# An antibody Fv against a DUF2249 protein: side chains at the interface

An arginine in a surface loop, lying between a short strand and a helix, marked the binding site on the target, a DUF2249 domain-containing protein from Hyphomicrobiales. The binder was an antibody Fv. All structures and changes in binding described here were computational predictions, and none was checked by experiment.

Target sequence: MPLDTTAPLSVLDVRRLPCELRRATIIESFDALEPGQALEIVNSFDPVPLRQHFEERTLVGFGWDYLEQGPDIWRIRLTRR

Starting Fv: VH: EVQLVESGGGLVQPGGSLRLSCAASGFPFNVVIMHWVRQAPGKGLEWVASIFFYGGYTSYADSVKGRFTISADTSKNTAYLQMNSLRAEDTAVYYCARELLLISPSDSGLEFYYWGQGTLVTVSS VL: DIQMTQSPSSLSASVGDRVTITCRASQSESYDLLAWYQQKPGKAPKLLIYSVSTLQSGVPSRFSGSRSGTDFTLTISSLQPEDFATYYCQQSDGDLTLTFGQGTKVELK

Structure prediction before any mutation:
């Protein structure tokens, strides 16, 4: 894994939420970021459909870096470029 | 300055109804969870109900399910607890509390769980 | 439901003492969402620690939190006069739920 030397991130722990609200909450929080800002997502599984959603968007650049890869806790740094 | 101000407490007879309000200010109202937590005289803290304003998702303790309804009006930055079919054991100080779901560096100084001062509900004949 | 068993229910201590309060959770789930509160008579609970060990801004460094398995500990390294109060642990879980321990009253010896 790459060493993360970035300053403290905004953190969103969606494990508090039912699964059906997690994706919309993450997208809304990402869209509120300024370019260059980042969001750490804490989730109970690898959110592959969410990653695919961001890969399909062509107007806003993003970064996706795994900070922890399960099995029980998944942490992803999601960066707005 | 963060403030949560509960209101609507009072004396009510068993079987009656009461509506509590929790007016919030001093923080972004999006991406938070609002809780009602009660404390009977001389007793500990008991979670009652919660709402996540995005999507209006709600959750309730078994002791109040079917009798209490939590709601919110985001245009007024206010959460509500509608209490129906009140019982003597519902007598308590009712606190509202805000939980941050999103913690950003620009929100440094905001408490992760912030509590109002409480409002007293007395259910007695 | 998760049950939080808090101990002791009360203790007597002197200014300067090291005080330790323990909560035990009934289930082995994601326990990184535990908080500690201080409550004085007639006042709302005040947050001390969240996420097991993260000190809330403005809380003195004499307060600390730790975990060993399902046992969570609040420590006050040197008790001050303003620390005589009741302390509660709180577990946060899915579907917006909260669970509180029964409380520990810390009294002047």
């Amino acid at each position: 894994m790459p060493l993360d030397t970035t300053a403290p991130l905004s953190v969103l722990d969606v494990r508090r939420l039912p699964c059906e609200l997690r994706r919309a909450t993450i997208i809304e929080s990402f869209d509120a970021l300024e370019p260059g800002q980042a969001l750490e997502i804490v989730n109970s599984f690898d959110p592959v459909p969410l990653r695919q959603h961001f890969e399909e968007r062509t107007l806003v650049g993003f970064g996706w870096d795994y900070l922890e890869q399960g099995p029980d806790i998944w942490r992803i740094r999601l960066t707005r470029r | 300055e963060v403030q949560l101000v509960e209101s609507g407490g009072g004396l009510v007879q068993p079987g009656g109804s009461l509506r509590l309000s929790c007016a919030a200010s001093g923080f972004p109202f999006n991406v938070v969870i609002m809780h009602w937590v009660r404390q009977a005289p001389g007793k500990g803290l008991e979670w009652v109900a919660s709402i996540f304003f995005y999507g209006g998702y709600t959750s309730y303790a078994d002791s109040v399910k079917g009798r209490f309804t939590i709601s919110a009006d985001t245009s007024k930055n206010t959460a509500y607890l509608q209490m129906n079919s009140l019982r003597a054991e519902d007598t308590a100080v009712y606190y509202c509390a805000r939980e941050l779901l999103l913690i950003s560096p620009s929100d440094s100084g905001l408490e992760f769980y912030y509590w109002g001062q409480g409002t007293l509900v007395t259910v007695s004949s | 439901d998760i049950q939080m068993t808090q101990s002791p229910s009360s203790l007597s201590a002197s200014v300067g003492d090291r005080v330790t309060i323990t909560c035990r959770a009934s289930q082995s789930e994601s326990y990184d969402l535990l908080a500690w509160y201080q409550q004085k008579p007639g006042k709302a609970p005040k947050l001390l620690i969240y996420s097991v060990s993260t000190l809330q801004s403005g809380v003195p460094s004499r307060f600390s939190g730790s975990r060993s398995g399902t046992d969570f500990t609040l420590t006050i390294s040197s008790l001050q006069p303003e620390d005589f109060a009741t302390y509660y642990c709180q577990q946060s879980d899915g579907d917006l739920t909260l669970t509180f321990g029964q409380g520990t009253k810390v009294e002047l010896k």

Heavy- and light-chain residues carry the prefixes H: and L:, and target residues have none. Numbering runs sequentially along each chain and follows no antibody scheme. Each variant was compared with the parent sequence, the best design up to that point.

At the start, the loop arginine, Arg16, formed a salt bridge with H:Glu99 and hydrogen bonds with CDR-L3. CDR-H3 ran along the target from Pro8 to Leu12, while CDR-H2 met Leu17, Pro18 and the helix beyond them.

## 1. CDR-H2, CDR-L1 and CDR-L3

The variant with H:F52Y, L:S30T, L:D32N and L:L96Y ranked worse. H:Tyr52 added a hydrogen bond to Thr25, and L:Thr30 reached Asp72. However, neutral L:Asn32 gave up the aspartate's salt bridges with Arg15 and Arg75. L:Tyr96 lay against Arg16, Leu17 and Pro18 but lacked the leucine's backbone hydrogen bond to Arg16. These polar losses may have outweighed the new packing.

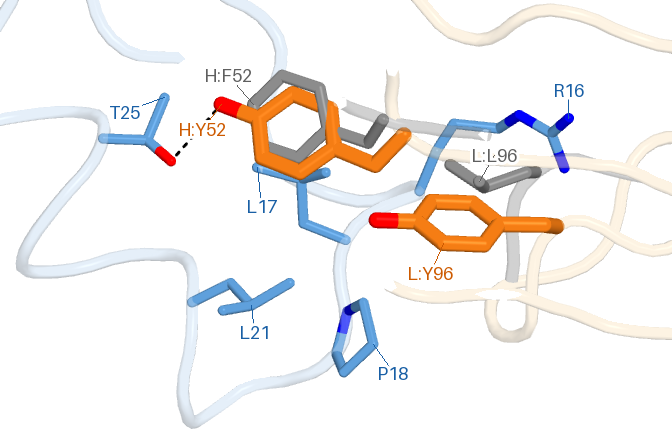
L:L96Y and H:F52Y near Arg16, Leu17 and Thr25, with old side chains in gray, new ones in orange and target residues in blue. The close-ups each come from a single predicted structure, whose polar contacts are dashed; the text goes by what most predictions agree on, which may be fewer bonds.

## 2. The CDR-H2 tyrosines and L:Ser92

H:Y54F, H:Y57I and L:S92D together gave a predicted loss. H:Phe54 kept Glu28 but lost Ala24, and the smaller H:Ile57 kept Leu21 but lost Pro18. L:Asp92 formed a salt bridge with Arg16, yet the backbone bonds from L:Asp95 and L:Leu96 to that arginine disappeared. The added charge apparently could not make up for the contacts lost.

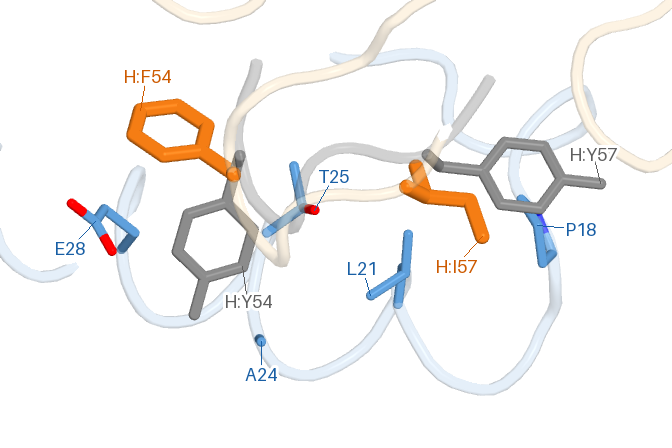
H:Y54F and H:Y57I beside Pro18, Leu21, Ala24 and Glu28.

## 3. Both CDR3 loops

Combining H:I103T, H:P105V, L:D93S and L:D95T ranked lower than the parent sequence. H:Thr103 retained the backbone bond to Val11. H:Val105, having the amide hydrogen that proline lacks, gained a backbone bond to Leu9, though it left Pro8. L:Ser93 still bonded to Arg16, but L:Thr95 and L:Thr97 no longer did, so a looser hold on the arginine was a plausible cause.

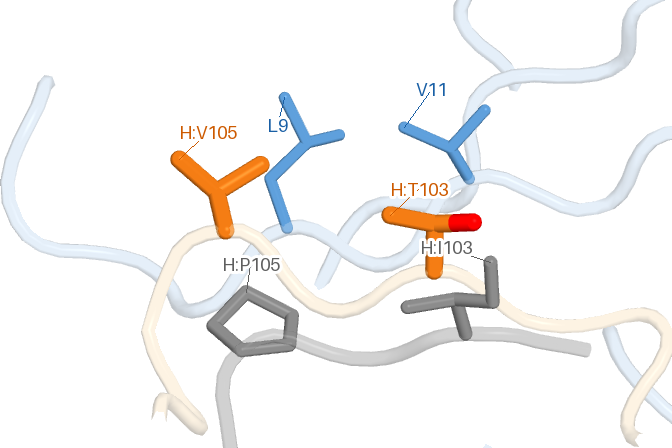
H:P105V and H:I103T near Leu9 and Val11, with the old binder laid onto the new pose.

## 4. CDR-H2 and two acidic residues

A large predicted loss followed H:F52W, H:Y54A, H:E99D and L:D95L. H:Trp52 spread over Leu17, Leu21 and Thr25, whereas H:Ala54 was too short to keep the tyrosine's helix contacts. H:Asp99 preserved the salt bridge with Arg16, but light-chain positions 93, 95 and 97 lost their hydrogen bonds to it. Charge pairing alone did not appear sufficient at this arginine.

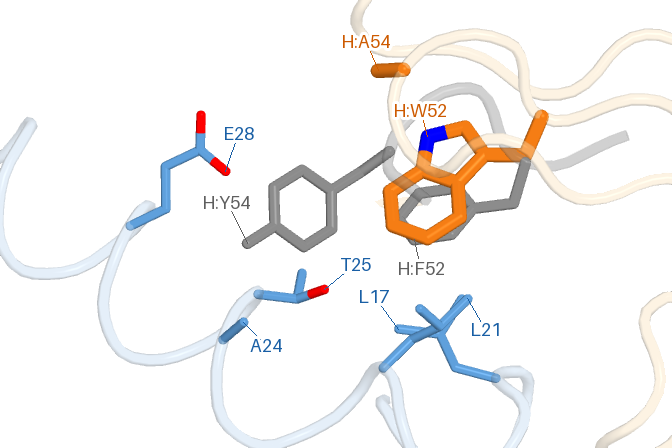
H:F52W and H:Y54A facing Leu17, Leu21, Ala24, Thr25 and Glu28.

## 5. CDR-H1, CDR-H3 and CDR-L1

With H:V31N, H:I103Y and L:S30G, the design ranked better and became the parent sequence. H:Tyr103 kept the backbone bond to Val11 and added side-chain packing against it, while H:Pro105 shifted from Leu9 to Val11. Neither H:Asn31 nor L:Gly30 made a lasting contact. Covering the hydrophobic valine with a ring was the most visible explanation, although the substitutions were not tested separately.

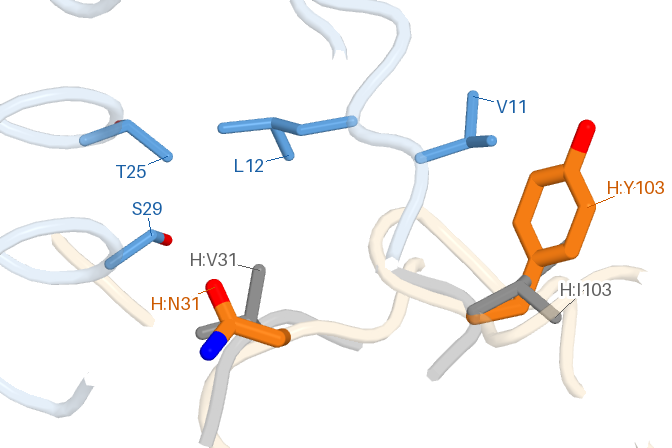
H:I103Y and H:V31N with Val11, Leu12, Thr25 and Ser29.

## 6. H:Phe52, H:Tyr103 and CDR-L1

H:F52D, H:Y103F, L:D32W and L:L33V ranked worse. H:Asp52 put a charge beside hydrophobic Leu17 and Leu21 and only grazed them. H:Phe103 held the backbone bond to Val11 without the tyrosine's packing. L:Trp32 forfeited the salt bridges with Arg15 and Arg75, and the shorter L:Val33 drew back from Arg15. With every substitution weakening a contact, no single cause stood out.

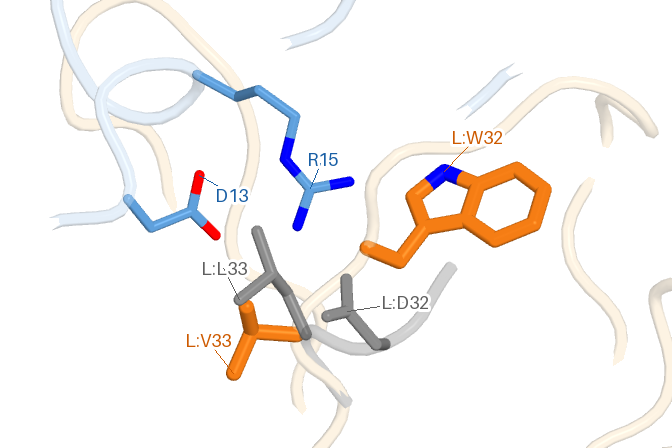
L:D32W and L:L33V near Asp13 and Arg15, with the old binder laid onto the new pose.

## 7. H:Tyr54 and CDR-H3

The set H:Y54I, H:L101F, H:Y103T and H:P105L ranked far lower. H:Ile54 and H:Phe101 both reached Thr25, but the phenylalanine lost the leucine's contact with Arg16. H:Thr103 no longer bonded to Val11, H:Leu105 came away from the target, and L:Asp32 lost its salt bridges. Threonine had kept the Val11 bond in variant 3, so the combination probably displaced CDR-H3 from the strand.

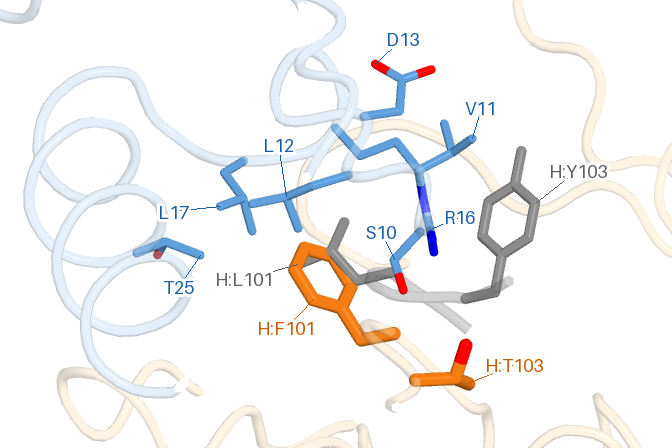
H:L101F and H:Y103T among Val11, Leu12, Arg16, Leu17 and Thr25.

## 8. CDR-H3 and L:Gly94

H:P105K, H:S108P and L:G94S left the ranking essentially unchanged, and the parent sequence stayed. H:Lys105 kept contact with Val11 and added a backbone bond to Leu9 and a salt bridge with Glu40. H:Pro108 stayed clear of the target, and L:Ser94 merely brushed it. The new interactions brought no net predicted gain, perhaps because exposed salt bridges compete with water.

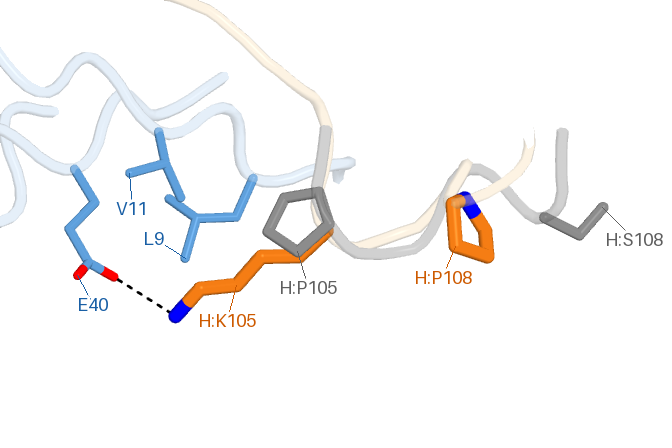
H:P105K and H:S108P, shown with Leu9, Val11 and Glu40.

## 9. CDR-L3

L:S92G, L:G94S, L:L96M and L:T97R produced a predicted gain and were carried forward. L:Met96 kept the backbone bond to Arg16 and also settled against Leu17, a nonpolar surface suited to its flexible side chain. L:Arg97 preserved its backbone bond to Arg16 despite the like charge. L:Gly92 gave up most of its contact, and L:Ser94 touched only lightly. Elsewhere, H:Leu102 and H:Pro105 gained Ser10, while H:Leu101 lost Leu12. Extra packing with these hydrogen bonds intact may explain the result, but the credit belonged to the set.

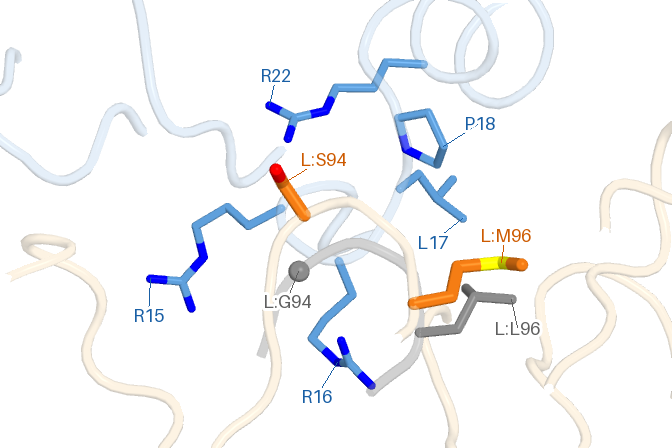
L:L96M and L:G94S beside Arg15, Arg16, Leu17, Pro18 and Arg22.

## 10. CDR-H3 and L:Gly92

Introducing H:L101I, H:Y103H and L:G92A lowered the ranking. H:Ile101 kept the backbone bond to Asp13 and added contacts with Leu12 and Arg16, and L:Ala92 also met Arg16. H:His103 retained its backbone bond, but both it and H:Pro105 lost their packing against Val11. Uncovering that valine may have cost more than the other contacts returned.

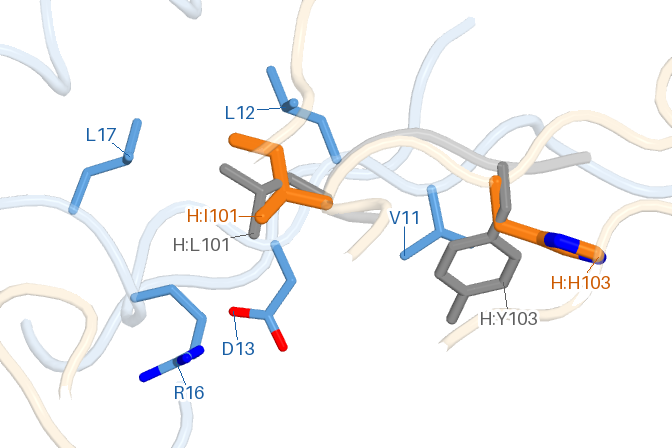
H:L101I and H:Y103H with Val11, Leu12, Asp13, Arg16 and Leu17.

## 11. H:Ile33 and CDR-H3

H:I33W, H:L102E and H:Y103F ranked far worse. The complex could not be modelled reliably, so the new contacts were unknown. In the parent sequence, H:Ile33 rested against Leu17 and H:Leu102 against Ser10 and Leu12. Tryptophan might have crowded the first site, and glutamate might have buried a charge in the second, but both ideas remained conjecture.

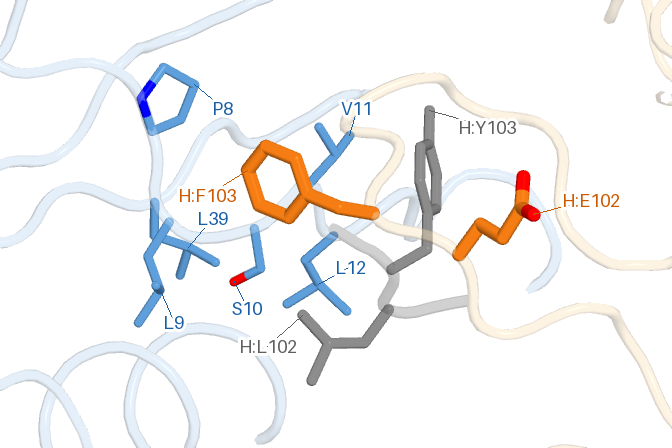
H:Y103F and H:L102E near Ser10, Val11 and Leu12, with the variant laid onto the earlier design's pose.

## 12. H:Tyr54 and the light chain

The variant carrying H:Y54L, L:E29V and L:S94G ranked about level and was not kept. H:Leu54 lay against Ala24, Thr25 and Glu28, where the tyrosine had by now only skimmed Glu28. L:Val29 made no steady contact, and L:Gly94 resembled the serine in its light touches. L:Asp93 gained a salt bridge with Arg16, but CDR-H3 lost Ser10, so gains and losses may have cancelled.

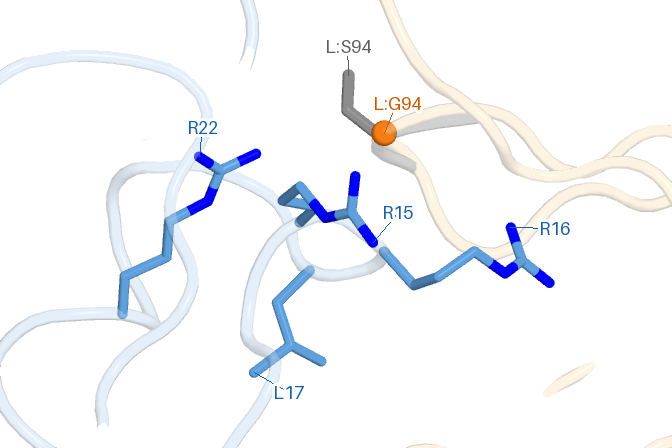
L:S94G beside Arg15, Arg16, Leu17 and Arg22.

## 13. Both CDR1 loops and L:Ser94

No clear predicted change came from H:N31D, L:G30Y, L:L33F and L:S94G, so the parent sequence stood. H:Asn31 had come to touch Leu12 and hydrogen-bond to Ser29, and aspartate lost both interactions. L:Phe33 added Asp13 to its contacts with Arg15 and Arg16, while L:Asp32 regained a salt bridge with Arg15, possibly compensating. L:Tyr30 and L:Gly94 made only glancing contacts.

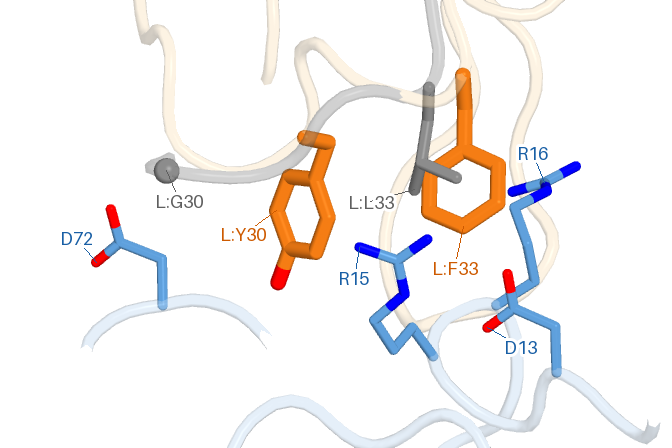
L:L33F and L:G30Y with Asp13, Arg15, Arg16 and Asp72.

## 14. CDR-H3 and CDR-L1

H:E99W, H:P105V, L:G30H and L:D32Y brought a large predicted loss. H:Trp99 still lay against Arg16 but could not form the salt bridge, and L:Asp93 and L:Arg97 lost their bonds to the arginine. H:Val105 traded Ser10 and Val11 for Leu9, L:Tyr32 met Asp72, and L:His30 made no lasting contact. Disruption around Arg16 seemed the likeliest cause, despite a new hydrogen bond to it from H:Tyr113.

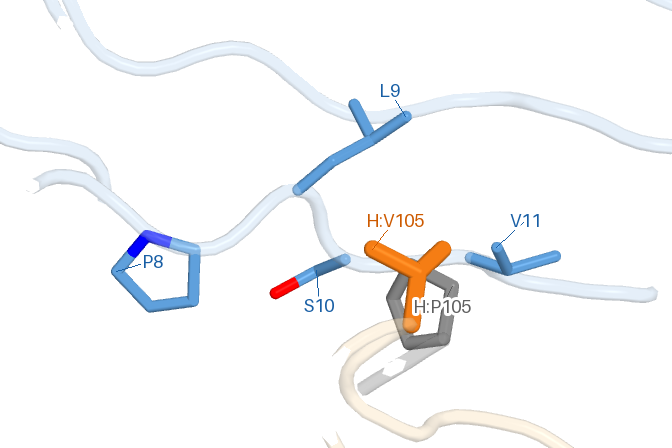
H:P105V alongside Pro8, Leu9, Ser10 and Val11.

## 15. H:Tyr103 and CDR-L3

Together, H:Y103D, L:S94Y and L:D95Y ranked lower. The new tyrosines found partners, L:Tyr94 at Arg15 and Ser44 and L:Tyr95 at Pro18. H:Asp103 kept the backbone bond to Val11, but neither it nor H:Pro105 covered the valine any longer. As in variant 10, added contacts elsewhere did not seem to offset that loss.

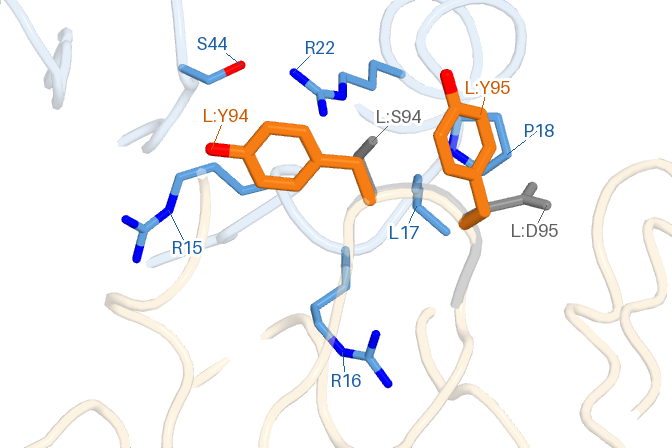
L:S94Y and L:D95Y near Arg15, Arg16, Pro18 and Ser44.

## The resulting design

Variant 9 was the best overall. It combined H:V31N, H:I103Y and L:S30G with L:S92G, L:G94S, L:L96M and L:T97R. It ranked far better than the start, and its interface was predicted with confidence.

Final Fv: VH: EVQLVESGGGLVQPGGSLRLSCAASGFPFNNVIMHWVRQAPGKGLEWVASIFFYGGYTSYADSVKGRFTISADTSKNTAYLQMNSLRAEDTAVYYCARELLLYSPSDSGLEFYYWGQGTLVTVSS VL: DIQMTQSPSSLSASVGDRVTITCRASQSEGYDLLAWYQQKPGKAPKLLIYSVSTLQSGVPSRFSGSRSGTDFTLTISSLQPEDFATYYCQQGDSDMRLTFGQGTKVELK

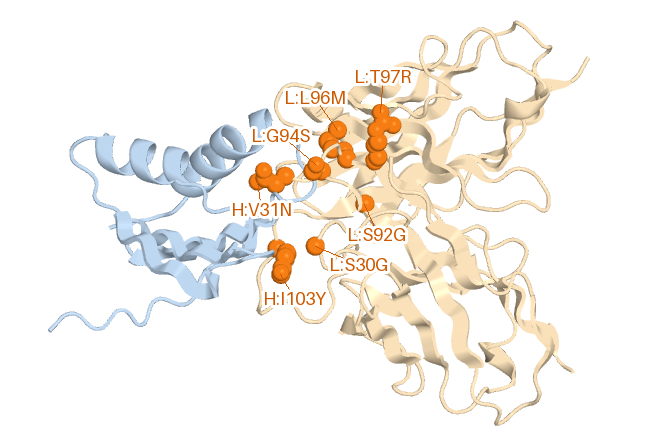
The final complex, with the target in pale blue, the binder in pale orange and side chains that differ from the start as orange spheres.

## What the predictions favored

Because substitutions always came in groups, these preferences are inferences. At Arg16, the predictions favored glutamate at H:99 together with backbone hydrogen bonds from L:93, L:96 and L:97. Around Leu17, they favored moderately sized hydrophobic residues: H:Ile33, H:Phe52, H:Leu101 and L:Met96. H:Tyr57 covered Pro18 and Leu21, and L:Leu33 lay against Arg15 and Arg16.

Along the strand, the favored arrangement paired backbone bonds from H:101 to Asp13 and H:103 to Val11 with nonpolar cover, supplied by H:Leu102 over Leu12 and by H:Tyr103 and H:Pro105 over Val11. Every variant that replaced H:Tyr103 ranked lower, as did every one that replaced L:Asp32 or L:Asp95, although those aspartates made little contact in the final model. There appeared to be more freedom at L:30 and between serine and glycine at L:94, and H:Leu54 and H:Lys105 were tolerated.

The predictions argued against placing acidic side chains on the hydrophobic patches, uncovering Val11, or adding bulk or charge at the expense of the hydrogen bonds around Arg16.